# Editing a nanobody against a Chloroflexota anti-sigma factor

The target is an anti-sigma factor from Chloroflexota, or possibly one domain of it. The binder is a 116-residue nanobody. All structures and outcomes here are computed predictions, with no laboratory measurement behind them.

Target sequence: MSEKFDGPGEPPEFRDINLMMLNDRELAEIHHELADWVDNAEGSFDPYRPPEQLIDDVRNALGGVAEERAHRRTM

Starting nanobody: QVQLQESGGGLVQAGGSLRLSCAASGNTSSIAGMGWYRQAPGKEREFVAGINKGGTQYADSVKGRFTISRDNAKNTVYLQMNSLKPEDTAVYYCAAWVRGVAEPYWGQGTQVTVSS

This is the structural model for those sequences.
């Protein structure tokens, strides 16, 4: 049975995240959700591919979450 | 840079089958998705099938007849084309999307001709 791909859909909420209010589990969850969305979006084909600016914006948010996770490991 | 090499095109009778291959080389670890487009004379290039981590996608005109698959060890994607019709006649192009790059990389194309 082949897997079906309907495109990445809407990104997880990324514009209003207060990272300092998230515990480690919540931070890991949004990290994985954003990473999965970006992976799907970057590999998507028309008409299911999001606008390039949206992909860039979510990728930047993903980077911020990853940096916060790394910071917490050094605390 | 990613380089794409298509193979498998040719002449086939309606109802027949062909299998296209596209081997990727170069910076293949950065490929986010690979797929096939086609362009018939006098028409715009159209999406046929694509594959990425999330699965596969097909144009409505080929669903149930074409199957895309991937051999990750060989960095190669395949398009199995069954029940071919004259309207499938086109140049088929392999395409690869690279992470962080706004335009896909294209192969040079392979001709598929389906005779009635």
């Amino acid at each position: 049975m082949s897997e079906k791909f309907d495109g990445p859909g809407e990104p997880p909420e990324f514009r209003d995240i207060n990272l300092m209010m998230l515990n480690d589990r919540e931070l890991a969850e949004i990290h994985h959700e954003l990473a999965d969305w970006v992976d799907n979006a970057e590999g998507s084909f028309d008409p299911y591919r999001p606008p390039e600016q949206l992909i860039d914006d979510v990728r930047n948010a993903l980077g911020g979450v990853a940096e916060e996770r790394a910071h917490r490991r050094t605390m | 840079q990613v380089q794409l090499q298509e193979s498998g095109g040719g002449l086939v009778q309606a109802g027949g089958s062909l299998r296209l291959s596209c081997a990727a080389s170069g910076n293949t670890s950065s490929i986010a998705g690979m797929g096939w487009y086609r362009q018939a004379p006098g028409k715009e290039r159209e999406f046929v099938a694509g594959i990425n981590k999330g699965g596969t996608q097909y144009a409505d005109s080929v669903k149930g007849r074409f199957t895309i698959s991937r051999d990750n060890a060989k960095n190669t994607v395949y398009l199995q084309m069954n029940s071919l019709k004259p309207e499938d006649t086109a140049v088929y192009y392999c395409a690869a999307w690279v992470r962080g790059v706004a335009e896909p990389y294209w192969g040079q194309g392979t001709q598929v001709t389906v005779s009635s």

The site comprises the target's N-terminal segment, an acidic helix around D39 and E42, the following loop from S44 to R49, and part of a later helix. Numbering is sequential along each chain, rather than by an antibody scheme. Each round edits the nanobody and is compared with the reference, the best design so far.

## Round 1: G33S

Q: G33 in CDR1 grazes target G43 and F45. Is G33S predicted to give a stronger binder, a weaker binder, or no change?

A: Essentially no change, so the reference stays. Serine packs against both residues, but binder T56 loses its backbone hydrogen bonds to target E3 and F5, perhaps cancelling the gain.

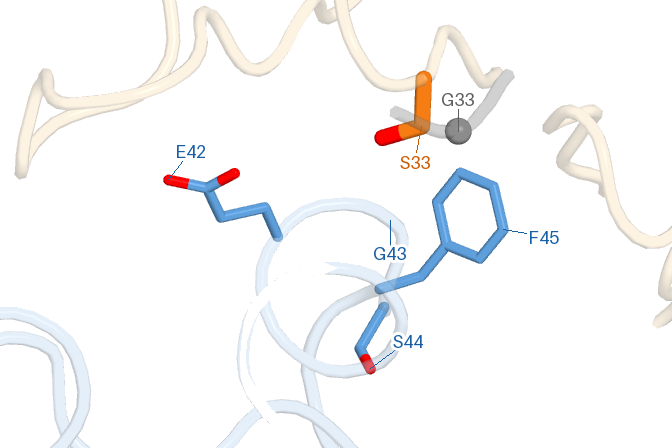
G33S near target G43 and F45, with the old side chain gray, the new one orange and target residues blue. Only one of the repeated predictions is pictured each time, with dashes for its possible hydrogen bonds; the discussion ignores those that don't recur across predictions.

## Round 2: G33S+G55K+W97R

Q: G33 skims target G43 and F45, and G55 in CDR2 skims target E3 and F5. W97 in CDR3 hydrogen-bonds to the target's S44 backbone and packs against F45 and R49. How do these edits change predicted binding?

A: They boost it, and this becomes the reference. S33 hydrogen-bonds to the target's G43 backbone, while K55 lies against E3 and F5 and hydrogen-bonds to N40. R97 keeps tryptophan's contacts despite the nearby positive charge of target R49. Since G33S alone was neutral, the gain probably needs at least one of the other edits.

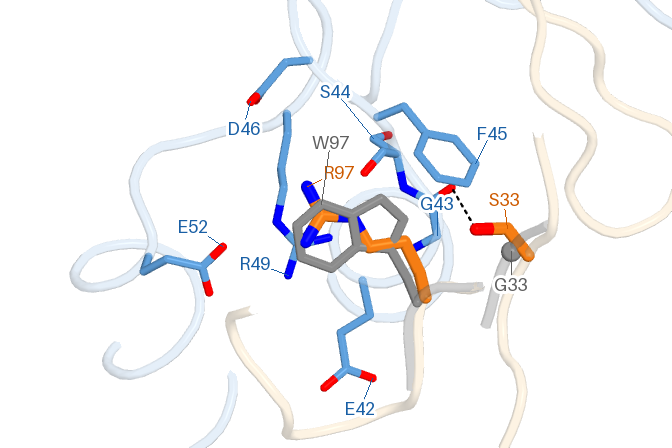
W97R and G33S with target G43, S44, F45 and R49.

## Round 3: N52S+R97G+R99S

Q: N52 in CDR2 brushes target D39, N40 and G43. R97 holds the target's S44–R49 loop, and R99 in CDR3 rests on target E42. Is complex formation predicted to be favoured or disfavoured?

A: Strongly disfavoured, and the reference stands. No reliable binding arrangement emerges. Shortening three side chains plausibly removes too much contact surface.

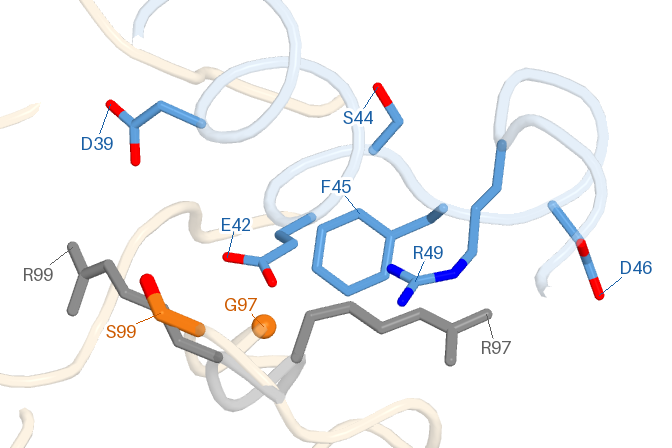
R97G and R99S with target E42, S44, F45 and R49.

## Round 4: G50F+G54R+T56M

Q: In CDR2, G50 grazes target F45, G54 pairs backbones with target E3, and T56 pairs with E3 and F5 while touching S2. Are these edits predicted to be harmful or helpful?

A: Harmful, apparently, so they are dropped. F50 packs against target S44 and F45, and R54 forms salt bridges with D36 and D39. However, M56 makes no lasting contact, and the backbone pairing disappears. That pairing may be worth more than the added salt bridges.

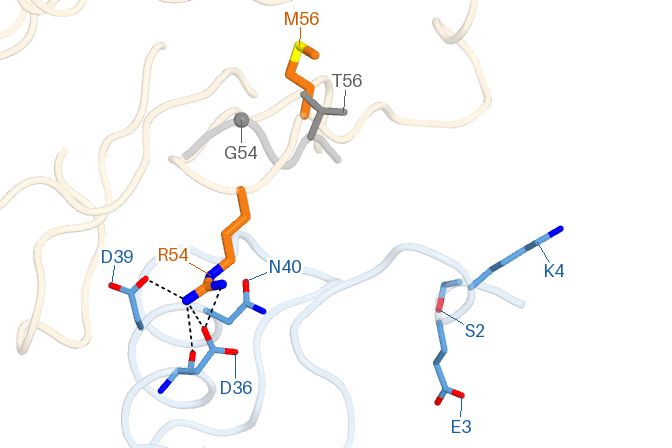
G54R and T56M with target E3, D36, D39 and N40.

## Round 5: V101Q

Q: V101 in CDR3 only just reaches target R49. Is V101Q predicted to bind more strongly, more weakly, or the same?

A: More strongly, making it the reference. Glutamine is just as peripheral, although binder N52 now packs against target G43. The contacts do not really explain the gain.

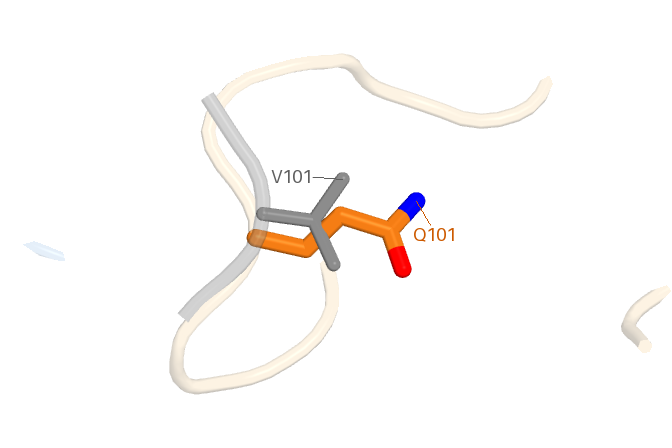
V101Q, with no target residue near enough to draw.

## Round 6: S33P+A95N+R99N

Q: S33 hydrogen-bonds to the target's G43 backbone. In CDR3, A95 brushes target F45, and R99 now only brushes E42. What happens to predicted binding?

A: It erodes, and the reference holds. N95 remains marginal, N99 hydrogen-bonds to target E42, and P33 packs well but cannot donate serine's hydrogen bond. Binder R97 gains a salt bridge with target E52 while releasing S44 and F45, possibly a poor exchange.

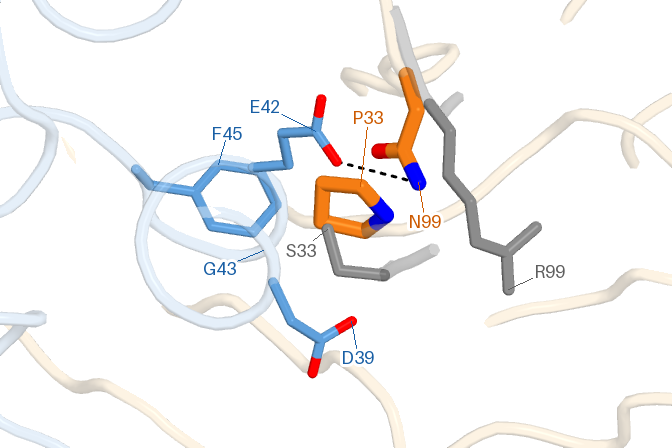
S33P and R99N with target E42, G43 and F45.

## Round 7: Q57N

Q: Q57 in CDR2 packs against target F5, S44 and Y48, and hydrogen-bonds to S44 and the F45 backbone. Does the prediction favour or disfavour the complex with Q57N?

A: It disfavours it, so glutamine stays. Asparagine touches only target Y48, and neighbouring hydrogen bonds also vanish. The same amide, one carbon shorter, apparently cannot reach its partners.

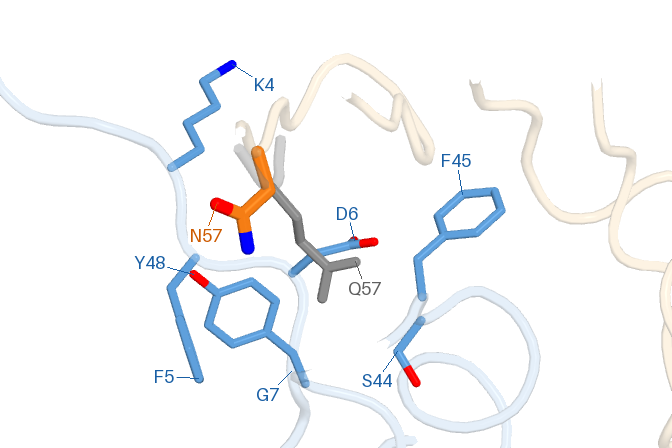
Q57N with target F5, S44, F45 and Y48.

## Round 8: N52F+G54S

Q: N52 hydrogen-bonds to the target's D39 backbone and packs against G43, while G54 pairs backbones with target E3. Are these edits harmful or helpful to predicted binding?

A: Helpful, apparently, and they enter the reference. F52 gives up the hydrogen bond but covers target D39, N40 and G43. S54 preserves the pairing, and binder Q57 adds a hydrogen bond to the target's F5 backbone. The ring may fit the helix end well, though neither edit is tested alone.

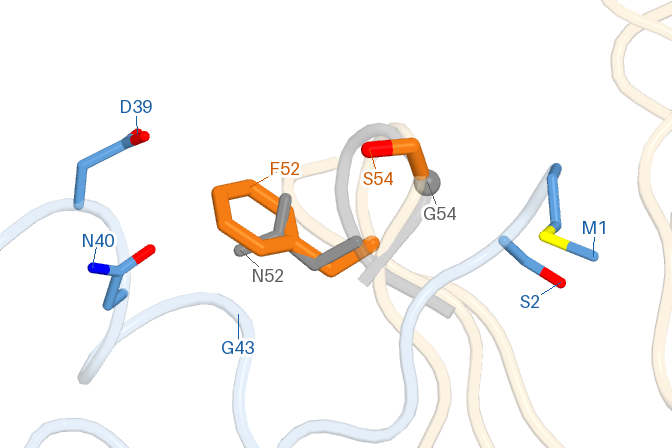
N52F and G54S with target D39, N40 and G43.

## Round 9: Q57M

Q: Q57 now hydrogen-bonds to target F5, S44 and F45. Does Q57M make a stronger, weaker or unchanged binder in the prediction?

A: A weaker one, which is set aside. Methionine packs against target F5 and F45 but makes none of those bonds, and binder K55 releases target N40. Together with Q57N, this suggests that both length and polarity matter.

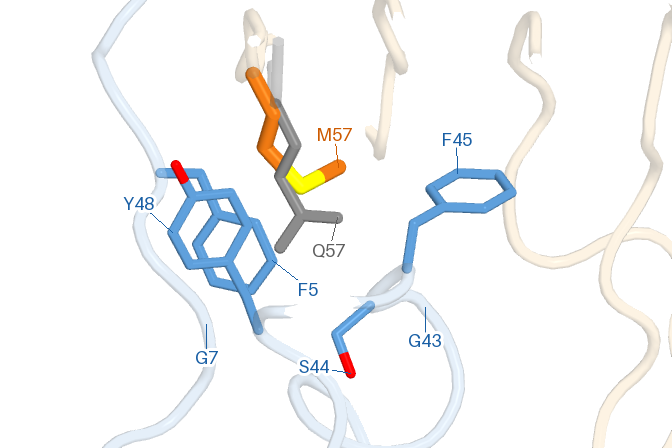
Q57M with target F5, S44, F45 and Y48.

## Round 10: K55F+R97I

Q: K55 lies against target F5 and hydrogen-bonds to N40. R97 bonds to the target's S44 backbone and packs against F45 and R49. How is binding expected to change?

A: It erodes sharply, and the reference stays. F55 packs against target E3 and F5, and I97 against F45 alone. Neither side chain can hydrogen-bond, and binder Q57 also loses its bonds to target S44 and F45. Hydrophobic packing seems a poor substitute for this polar network.

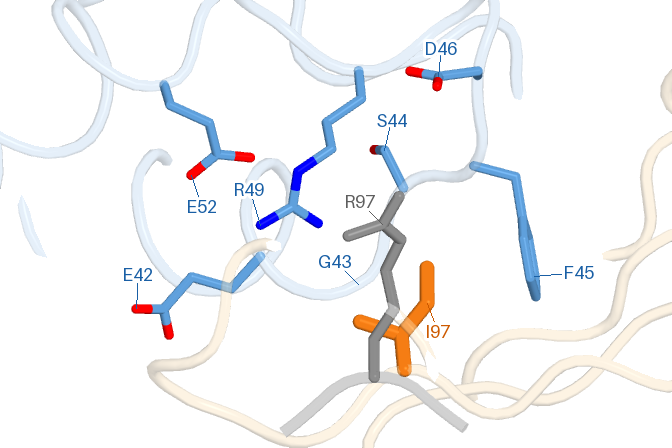
R97I with target S44, F45 and R49.

## Round 11: Y58F

Q: Y58 in CDR2 hydrogen-bonds through its backbone to target Y48. Is the modelled complex favoured or disfavoured by Y58F?

A: Neither, so the reference keeps tyrosine. The backbone bond survives, and the hydroxyl appears dispensable.

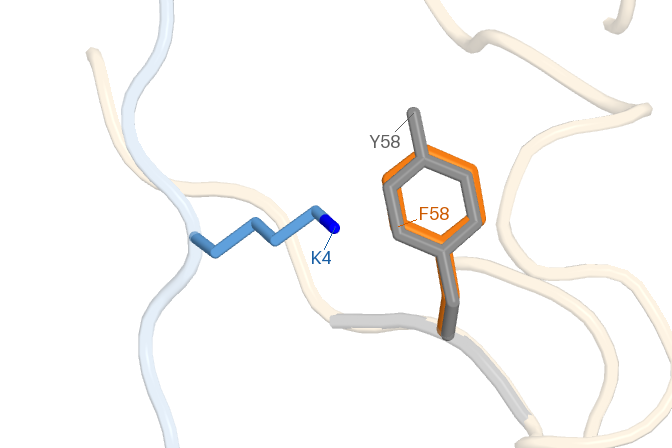
Y58F beside target K4.

## Round 12: M34I+Q57V+G100D

Q: M34 in CDR1 grazes target F45, Q57 bonds to target F5, S44 and F45, and G100 in CDR3 bonds through its backbone to target E42. Is this set predicted to harm or help?

A: To harm, so it is discarded. I34 remains marginal, and V57 packs without hydrogen bonds. D100 keeps its backbone bond and forms a salt bridge with target R59, but sits near the like-charged E42. Losing glutamine is a likely contributor, given the single edits at 57.

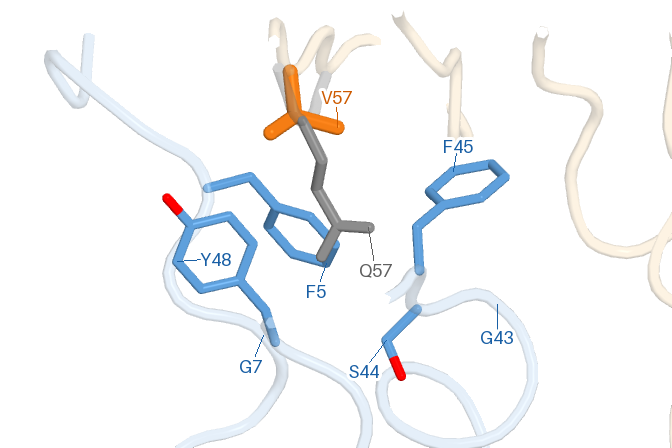
Q57V with target F5, S44, F45 and Y48.

## Round 13: S33T+F52P+S54N

Q: S33 bonds to target G43, F52 covers target D39, N40 and G43, and S54 pairs backbones with target E3. Is the predicted binder stronger, weaker or unchanged?

A: Much weaker, and the reference holds. The complex cannot be modelled with confidence. Proline may distort CDR2 as well as removing the aromatic surface, but the three effects cannot be separated.

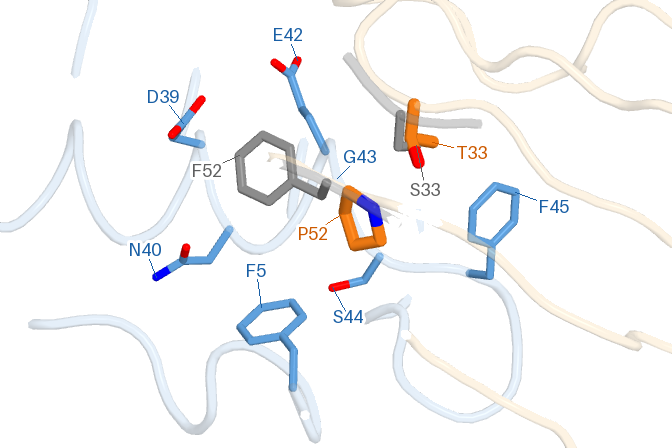
S33T and F52P with target D39, N40, G43 and F45.

## Round 14: A32V+S54G+R99Y

Q: A32 in CDR1 skims target E42 and G43, S54 pairs with target E3, and R99 rests on E42. What do these edits do to computed binding?

A: They boost it, giving a new reference. Y99 spreads across target V38, E42 and R59, and binder F52 gains contact with target S44. V32 stays peripheral, and G54 keeps the pairing. Tyrosine's broad face is a plausible contributor, though it is not isolated.

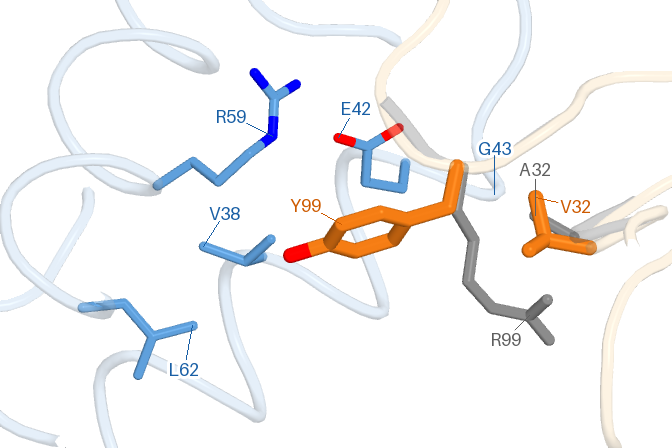
R99Y and A32V with target V38, E42, G43 and R59.

## Round 15: K55V+Y58H

Q: K55 contacts target F5 and N40, while Y58 packs against target K4 and bonds to Y48. Is complex formation expected to be favoured or disfavoured?

A: Strongly disfavoured, so the reference stays. V55 retains only target F5, and H58 scarcely reaches Y48. Binder G54 and T56 both lose their pairing with target E3. This loosening of CDR2 probably outweighs new hydrogen bonds to target D39 and D46.

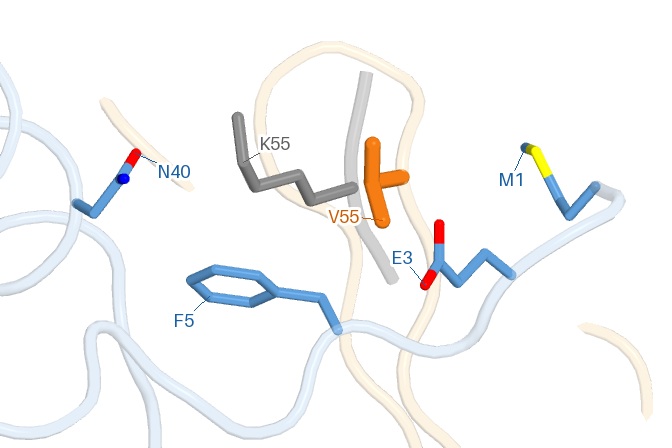
K55V with target E3, F5 and N40.

## Round 16: G54S+K55R

Q: G54 pairs with target E3, and K55 packs against F5 and bonds to N40. Are these edits harmful or helpful in the prediction?

A: Harmful, apparently, and they are not kept. Both positions preserve their contacts, although binder F52 loses target S44. So small a difference leaves the cause unclear.

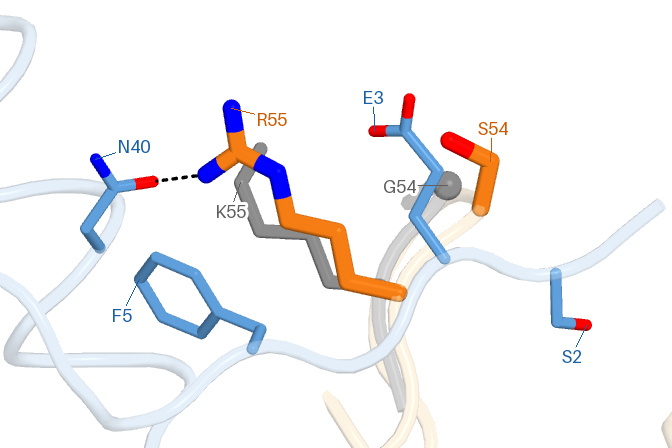
K55R and G54S with target E3, F5 and N40.

## Round 17: G35A+R97F+Y99L

Q: G35 in CDR1 grazes target F45, R97 holds target S44, F45 and R49, and Y99 covers target V38, E42 and R59. Is the predicted result stronger binding, weaker binding, or no change?

A: Far weaker binding, so the reference stands. A35 and F97 pack against target F45, but the S44 bond is gone and L99 touches only E42. Framework Y37 also loses target F45, perhaps through crowding.

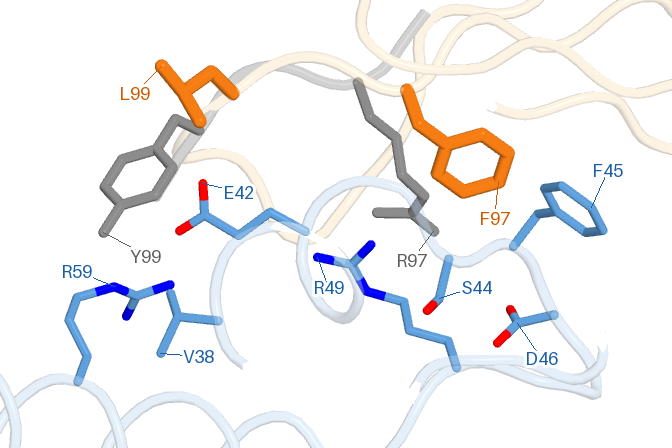
R97F and Y99L with target V38, E42, S44, F45 and R59.

## The final design

The best design comes from round 14 and carries A32V+G33S+N52F+G55K+W97R+R99Y+V101Q. It is predicted to bind far better than the start, with a confidently modelled interface.

Final nanobody: QVQLQESGGGLVQAGGSLRLSCAASGNTSSIVSMGWYRQAPGKEREFVAGIFKGKTQYADSVKGRFTISRDNAKNTVYLQMNSLKPEDTAVYYCAARVYGQAEPYWGQGTQVTVSS

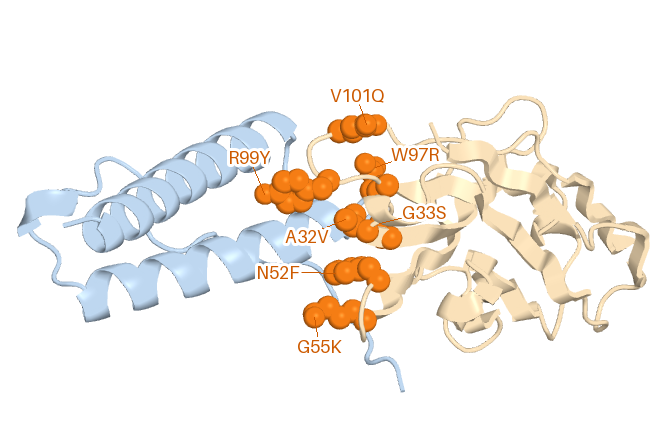
The final complex, with the target pale blue, the binder pale orange and changed side chains as orange spheres.

## What this target wants

The predictions favour a binder that surrounds target F45, using S33, R97 and framework Y37 and F47, while pairing the backbone of G54 and T56 with the target's N-terminal segment.

The clearest side-chain preference is glutamine at binder 57, long and polar enough to link that segment to the target's S44–F45 loop. The best design also has hydrogen-bond donors at binder 33, 55 and 97, reaching target G43, N40 and S44, and K53 forms a salt bridge with target D39. Aromatics at binder 52 and 99 cover the acidic helix. Apart from Q57, these preferences rest mostly on grouped edits or modelled contacts. Glutamine at 101 is favoured for unclear reasons, and 58 accepts tyrosine or phenylalanine.

The predictions argue against shortening 57, against hydrophobic replacements at 55, 57 or 97, and, more tentatively, against proline at 33 or 52. New salt bridges do not appear worth the loss of existing hydrogen bonds to the target's backbone.